Residue changes in a minibinder against a VapC-family toxin

The target was a type II toxin-antitoxin system VapC family toxin from Cyanophyceae, with this sequence: MNAIVVDTHAIVWYFLQSKKLSAPALTAIDNADSVYLAAISVIEIIYLQEKGKIPEVALQRLNQALADSHTSWLVMPLTIEIAQSIMQIPRNIVPEMADRIIAATAFYLSLPLVTCDSKIHSVNMQIIW
The working design at the outset was a 63-residue minibinder: GLSKEQKFFIGLQLLAKATTAEELREILAEYIPDYEEMFDEKEERRKRRRRENGDDDFDFDFN

Structure prediction before any mutation:
Amino acid sequence: MNAIVVDTHAIVWYFLQSKKLSAPALTAIDNADSVYLAAISVIEIIYLQEKGKIPEVALQRLNQALADSHTSWLVMPLTIEIAQSIMQIPRNIVPEMADRIIAATAFYLSLPLVTCDSKIHSVNMQIIW
Amino acid sequence: GLSKEQKFFIGLQLLAKATTAEELREILAEYIPDYEEMFDEKEERRKRRRRENGDDDFDFDFN
Repeated sequence: MNAIVVDTHAIVWYFLQSKKLSAPALTAIDNADSVYLAAISVIEIIYLQEKGKIPEVALQRLNQALADSHTSWLVMPLTIEIAQSIMQIPRNIVPEMADRIIAATAFYLSLPLVTCDSKIHSVNMQIIW
Repeated sequence: GLSKEQKFFIGLQLLAKATTAEELREILAEYIPDYEEMFDEKEERRKRRRRENGDDDFDFDFN
């Protein structure tokens, strides 16, 4: 019933138990019936781990959550409908394609996006931070 | 064979079903082998914006 979409920063900070994750974001993730992430965020987390920017345990915990059918964590694939919705995310507001795909996922599903990026407020989307 | 764009879309669909790190890495190697370049470019643009604008771009900080 209650679903949210999370961006890459929120995922990493959640699984690292980082204080950089805001209290509203943590509460939203812990209380959601479904926590969706875009597949592109999985790729970004692999990249960050291989560059040594985040510890391997972040990816390990994400994988554990995705493998466990009892958790709320689900990967949303890039469907044709979501891909078409990328056009609704202005490039001058969200210049990076990975970030546009994440925003388009939330936009298409009409779900709140958990993100610390304040510039996304100019897109007609519900933001949690 | 499949085009780069076709492989990208297939790779993202397969990643949605993957459950282990090994499976994820195998999908990336087959379908999106240039993902590193994509995110290297994102990082370079982030660094440039920080130098030019003083914006609060988030860095990952796990300490």
Every structure and every binding effect described here was computed, and none was measured.

1. The first design carried two substitutions, Ala16 to Lys in helix 1 and Arg46 to Glu in helix 3. Together they were computed to be strongly unfavorable, so the working design stayed as it was. In that design, the binder's Ala16 packed against the target's Val75 and Pro77, while Arg46 had no steady partner. The model did not place the variant with confidence, so its new contacts are unknown. A likely reason is that Lys put a long, charged chain where a small, uncharged one had fitted, though the reversed charge at 46 may also have contributed.

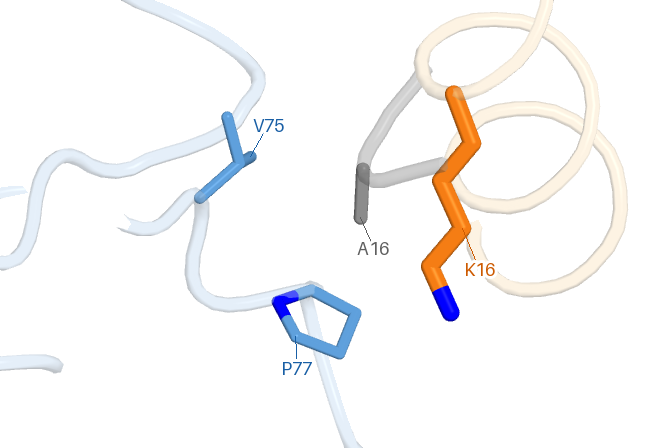
Ala16 to Lys beside the target's Val75 and Pro77, with the old side chain in gray, the new one in orange and the target's residues in blue; the variant is laid onto the earlier design's pose. Throughout, dashed lines are the polar contacts of just the one model drawn; the discussion ignores those that don't recur across predictions.

2. The next design paired Ala16 to Asp with Arg25 to Ile, which sits in helix 2. The pair was computed to be unfavorable, and the working design was kept. Ala16 again gave up its place against Val75 and Pro77. Arg25 had made a hydrogen bond to the target's Gln49 and a salt bridge with its Glu50, and Ile can form neither through its side chain. The loss of that charge pairing probably hurt, but an acidic group at 16 could have done so too, and the two effects cannot be separated.

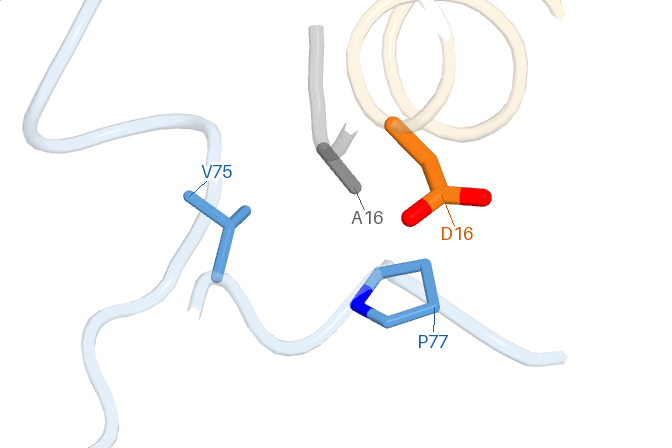
Ala16 to Asp, shown with the target's Val75 and Pro77.

3. Here Phe9 in helix 1 became His, and Arg45 in helix 3 became Lys. This combination was computed to be unfavorable against the working design, which did not change. Phe9 had packed on the target's Leu78, and Arg45 had both packed on Glu96 and formed a salt bridge with it. Lys keeps the positive charge, so loss of charge at 45 cannot be the explanation. No reliable placement emerged for the variant, and the contacts do not show which substitution mattered more.

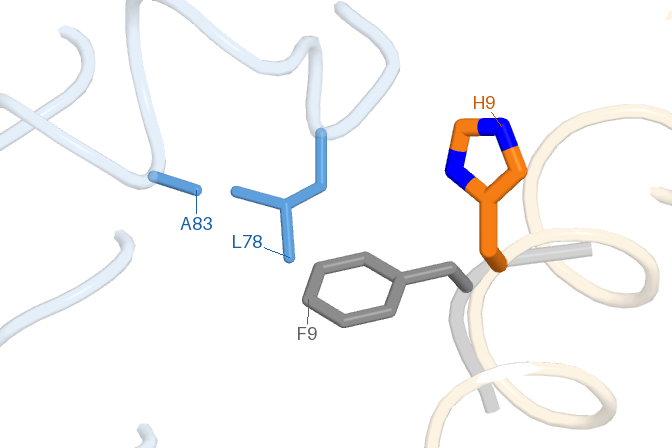
Phe9 to His near the target's Leu78 and Ala83, with the variant laid onto the earlier design's pose.

4. This design changed Leu24 to Phe in helix 2 and Met38 to Gln in helix 3. The result was computed to be unfavorable, and neither substitution was carried forward. Leu24 had packed on the target's Val42 and Ile46, whereas Met38 had only brushed Ile40. Phe is still greasy, so polarity was not the issue at 24; its larger ring may simply have been harder to accommodate. Since Met38 changed at the same time, that remains a guess.

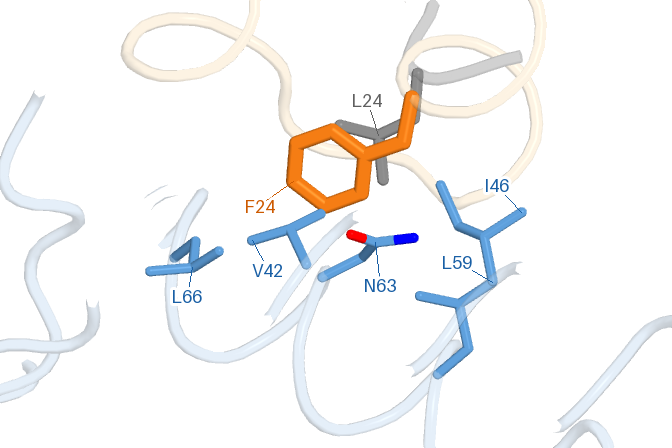
Leu24 to Phe among the target's Val42, Ile46, Leu59, Asn63 and Leu66, with the variant laid onto the earlier design's pose.

5. Two helix 3 positions changed next, Glu43 to Ser and Arg45 to Gln. They were computed to be unfavorable as a pair, leaving the working design in place. Glu43 had made only slight contact with the target's Tyr47. Arg45 had more to lose, namely its packing on Glu96 and the salt bridge with that same residue. Gln is polar but uncharged, so the missing charge pairing is a plausible cause, although the model gave no dependable view of the new arrangement.

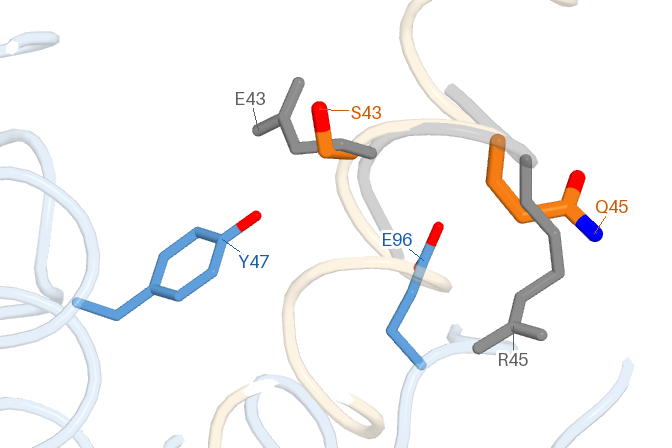
Glu43 to Ser and Arg45 to Gln, with the target's Tyr47 and Glu96.

6. In this design Gln13 of helix 1 became Ile and Tyr35 of helix 3 became Ala. The outcome was computed to be strongly unfavorable, and the working design carried on unchanged. Gln13 had lain at the edge of the interface, lightly touching Pro77 and Leu78. Tyr35 was far more involved: it packed on the target's Ile43, Ile46 and Tyr47 and made a hydrogen bond to Glu50. Ala lacks both the aromatic ring and the hydroxyl, which probably explains much of the loss.

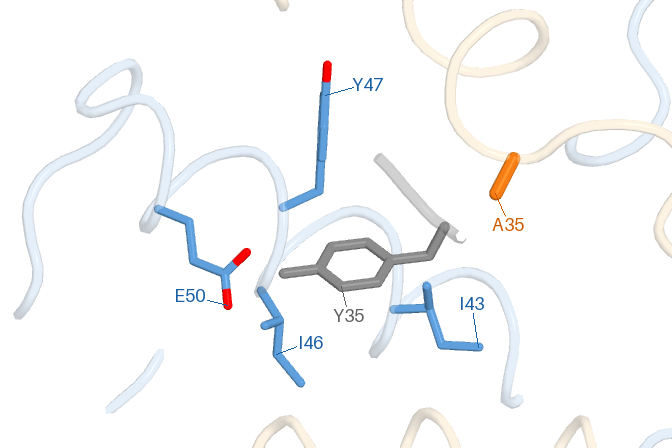
Tyr35 to Ala, with the target's Ile43, Ile46, Tyr47 and Glu50.

7. Ala16 changed again, this time to Gln, along with Phe39 to Tyr in helix 3. Compared with the working design, the pair was computed to be strongly unfavorable and was dropped. Ala16 had rested on Val75 and Pro77; Phe39 had packed on a broad patch formed by the target's Ile40, Ile43, Glu44, Tyr47 and Ala98. Gln is uncharged but much bulkier than Ala, so size is one possible problem at 16. Tyr adds only a hydroxyl to Phe, yet its share of the effect could not be told from this design.

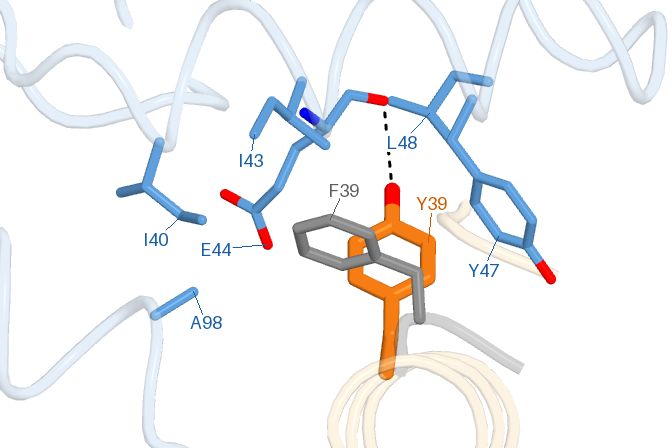
Phe39 to Tyr, with the target's Ile40, Ile43, Glu44, Tyr47, Leu48 and Ala98.

8. The following design combined Leu12 to Asn in helix 1 with Asp40 to His in helix 3. These substitutions were computed to be unfavorable, and the working design remained. Leu12 had been buried among the target's Ala39, Ile40, Ile43 and Leu78. Asp40 had packed on Tyr47, hydrogen-bonded to it and formed a salt bridge with Lys51. Asn is polar and poorly suited to such a greasy pocket, and His cannot supply the negative charge that paired with Lys51. Either change could plausibly account for the result.

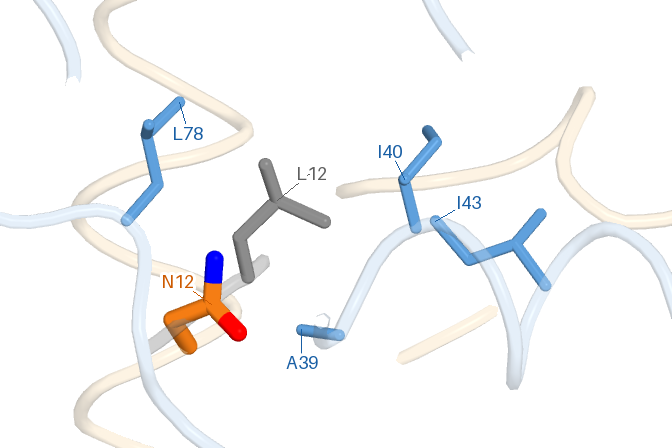
Leu12 to Asn among the target's Ala39, Ile40, Ile43 and Leu78, with the variant laid onto the earlier design's pose.

9. Ala16 to Ile was tried together with Asp61 to Gln, the latter in the C-terminal loop. The two were computed to be strongly unfavorable, so the working design still had its original sequence. Ile is hydrophobic, like the target's Val75 and Pro77 that Ala16 had packed against, but it is considerably larger; crowding is therefore a reasonable inference. Asp61 had formed a salt bridge with the target's Lys20, which the uncharged Gln could not replace, so part of the loss may lie there.

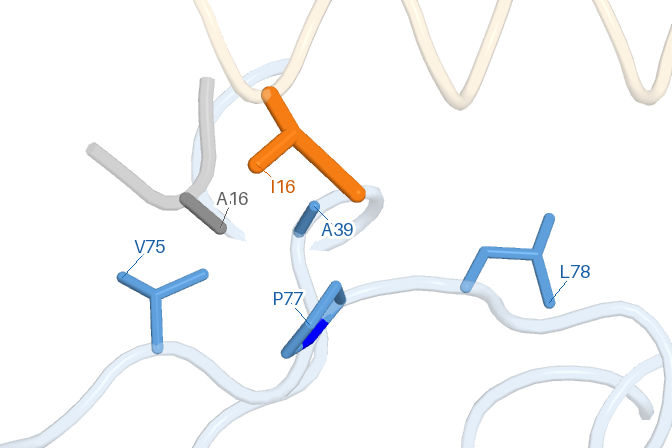
Ala16 to Ile, with the target's Ala39, Val75, Pro77 and Leu78.

10. This design changed Lys42 to Leu in helix 3 and Phe58 to Tyr in the C-terminal loop. Together they were computed to be strongly favorable, and both entered the working design. Lys42 had formed salt bridges with the target's Glu44 and Asp99 and packed on Glu96. Leu42 kept only the packing, but the binder's Arg46 now paired with Glu44 and Asp99, so those charges were still answered. Phe58 had touched His9, Trp13 and Cys116, while Tyr58 held no steady contact. The handover to Arg46 may have helped, though the contacts do not fully explain so large a gain.

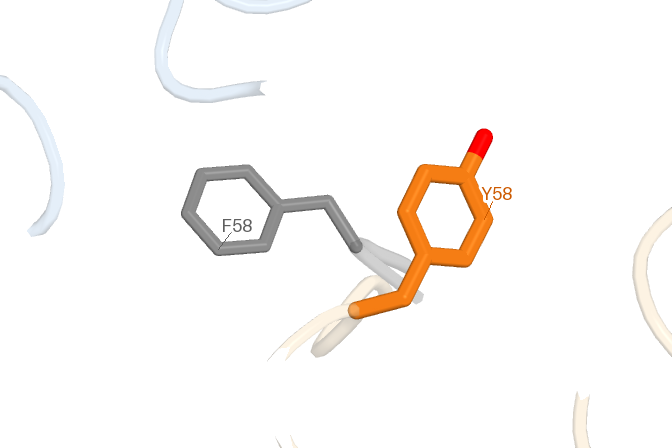
Phe58 to Tyr, with the old binder laid onto the new pose and no target residue close enough to be drawn.

11. Starting from the updated working design, Thr19 became Met in the loop after helix 1, and Phe62 became Val near the C-terminus. The pair was computed to be strongly unfavorable and went no further. Thr19 had grazed the target's Ala67. Phe62 had packed on Val12 and Ile54, and Val, though also hydrophobic, offers a smaller surface and no ring. That shortfall may be part of the answer, but the variant was not placed confidently and Met19 could have mattered as well.

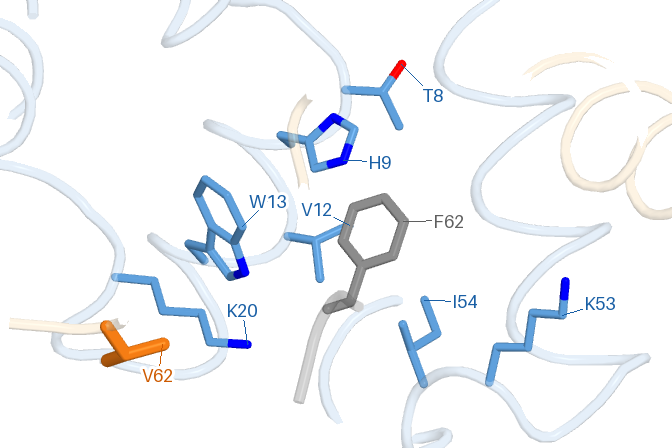
Phe62 to Val near the target's Thr8, His9, Val12, Trp13, Lys20, Lys53 and Ile54, with the variant laid onto the earlier design's pose.

12. Lys17 to Val in helix 1 and Leu24 to Gln in helix 2 made up the next design. It was computed to be strongly favorable, and both substitutions joined the working design. Residue 17 had no steady target contact before or after. Gln24 still packed on Val42 and Ile46, as Leu24 had, and added a hydrogen bond to the target's Asn63. A polar side chain that keeps the greasy contacts while meeting a polar neighbor is a sensible explanation, though Val17 cannot be ruled out. Elsewhere, Thr19 gained packing on Leu66 and Phe39 on Ala98.

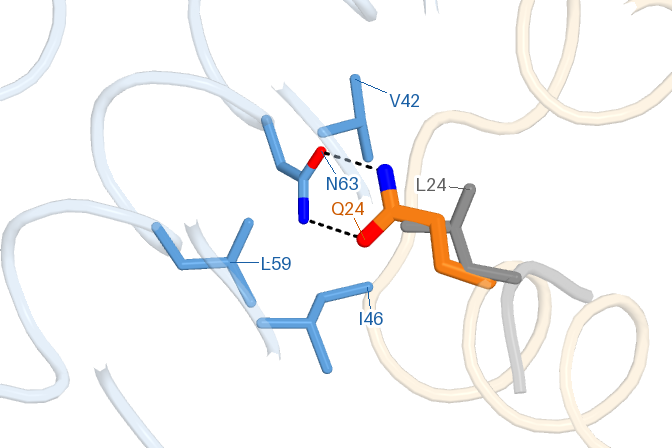
Leu24 to Gln, with the target's Val42, Ile46, Leu59 and Asn63.

13. Phe39 to Tyr returned, now beside Phe60 to Leu in the C-terminal loop. This design was computed to be neutral, about level with the working design, which was retained. Tyr39 still packed on the target's Ile43, Glu44 and Tyr47 but lost Ile40 and Ala98. Leu60 packed on His9 and Trp13, where Phe60 had touched Thr8, His9, Val12 and Leu48. Phe8 also let go of Ile101, and Leu12 of Ile43. Both new side chains kept substantial hydrophobic surface, which may be why these losses cost so little.

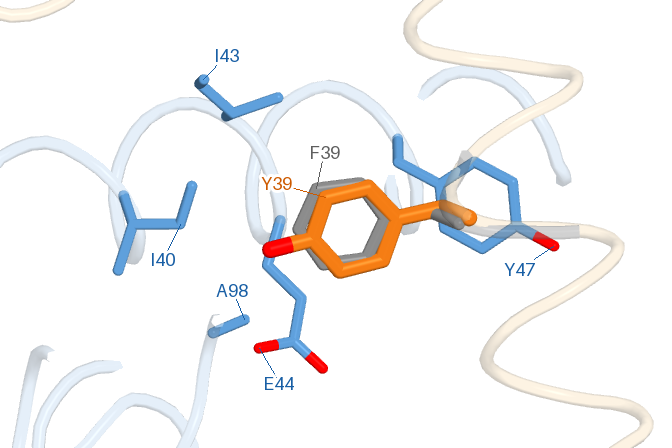
Phe39 to Tyr, with the target's Ile40, Ile43, Glu44, Tyr47 and Ala98.

14. Two neighbors changed together here, Thr20 to Val and Ala21 to Asp, where the loop meets helix 2. They were computed to be strongly unfavorable, and the working design was left alone. Both original residues had made only light contact, Thr20 with the target's Asn63 and Ala21 with Leu59 and Asn63. Asp placed a negative charge near the greasy Leu59, a possible source of trouble. Even so, such slight contacts do not really account for the size of the drop.

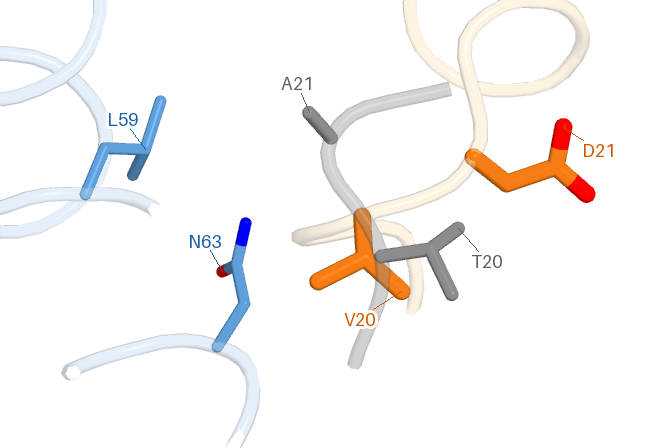
Thr20 to Val and Ala21 to Asp, with the target's Leu59 and Asn63.

15. This design carried Arg49 to Tyr at the end of helix 3 and Asp57 to Asn in the loop beyond. It was computed to be unfavorable and was set aside. Arg49 had packed on the target's Pro95 and Glu96 and formed a salt bridge with Glu96; Tyr49 packed on Lys119 instead. Residue 57 had no steady contact in either version. Losing the positive charge opposite Glu96 is the likeliest reason, with Phe8 releasing Ile101 and Phe60 releasing Val12 as further changes.

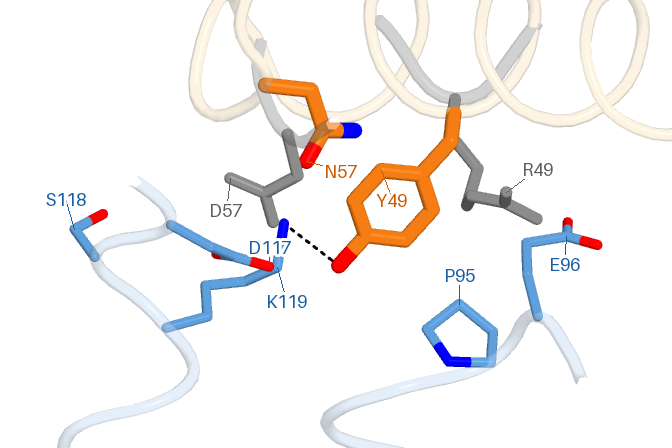
Arg49 to Tyr and Asp57 to Asn, with the target's Pro95, Glu96, Asp117, Ser118 and Lys119.

16. Tyr35 to Val and Arg46 to Lys, both in helix 3, came next. Against the working design they were computed to be strongly unfavorable, so neither was kept. Tyr35 had packed on the target's Ile43, Ile46 and Tyr47; Val35 held on to Ile43 alone. Lys46 kept the salt bridge with Asp99 and packed on Glu96, but lost the one with Glu44. Val is hydrophobic yet much smaller than Tyr, so the lost aromatic surface is a likely cause, with the weaker charge pairing at 46 a possible second.

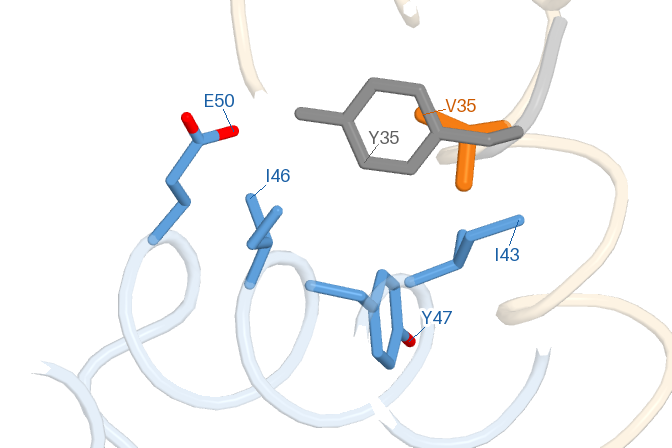
Tyr35 to Val, with the target's Ile43, Ile46, Tyr47 and Glu50.

17. Phe9 to Asn in helix 1 was combined with Tyr58 to Phe, which restored the original loop residue. The change was computed to be neutral, and the working design was not replaced. Asn9 only grazed the target's Leu78, on which Phe9 had packed. Phe58 had no steady contact, whereas Tyr58 had packed on His9 and Asp117. Phe8, Leu12 and Phe60 each lost a contact too, with Ile101, Ile43 and Thr8 respectively. The contacts do not explain why so many losses left the prediction level.

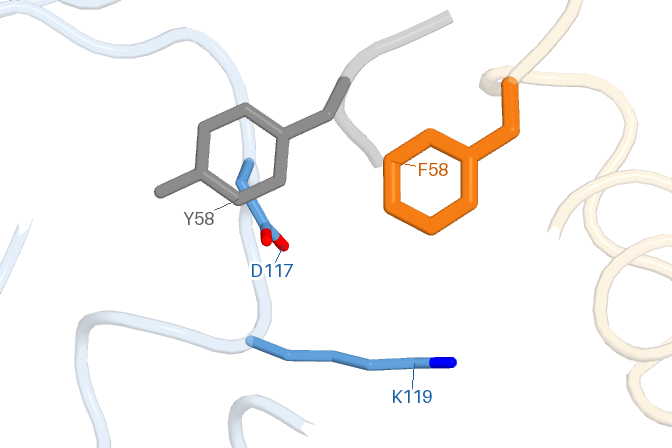
Tyr58 to Phe near the target's Asp117 and Lys119, with the old binder laid onto the new pose.

The best design overall was therefore the working design as it stood after Lys17 to Val and Leu24 to Gln, which also carried Lys42 to Leu and Phe58 to Tyr. It was computed to be strongly favorable relative to the starting minibinder. Its sequence was: GLSKEQKFFIGLQLLAVATTAEEQREILAEYIPDYEEMFDELEERRKRRRRENGDDDYDFDFN

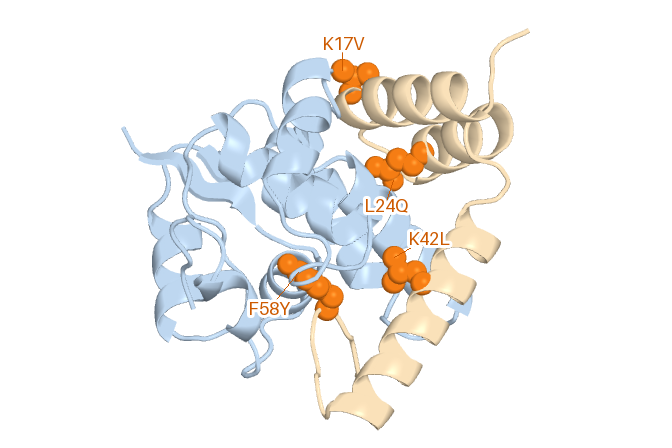
The whole final complex, with the target in pale blue, the binder in pale orange and the side chains that differ from the start as orange spheres.

What the predictions favored was a greasy core with charged residues around it. At the core, the target's Ile40, Ile43, Ile46 and Tyr47 met the binder's Leu12, Leu28, Tyr35 and Phe39. Position 35 appeared to need a large aromatic side chain, since both Ala and Val came with strong losses. Position 39 looked more forgiving, as Tyr was tolerated in one of its two pairings. Position 16, against Val75 and Pro77, seemed to need something small: Lys, Asp, Gln and Ile all accompanied losses, whether charged, polar or greasy.

Around the core, the predictions favored matching the target's charges. Arg45 and Arg49 faced Glu96, Arg46 faced Glu44 and Asp99, and Asp40 faced Lys51. Replacing any of them coincided with a loss, even when Lys took the place of Arg, though always alongside another substitution. Position 24 suited Gln, which could reach Asn63 without giving up Val42 and Ile46, while Phe there did not do well. Leu at 42 was part of a strong gain, provided that Arg46 was there to take over the charge pairing.

Some positions remain open. Phe9 fared poorly as His but held level as Asn, in different company, and residue 58 passed between Tyr and Phe without a clear cost. The predictions advise against bulk at 16, small side chains at 35 and an acidic group at 21, where the evidence is a single paired design. Because every design changed two residues at once, each of these lessons is best treated as a hypothesis to be tested one substitution at a time.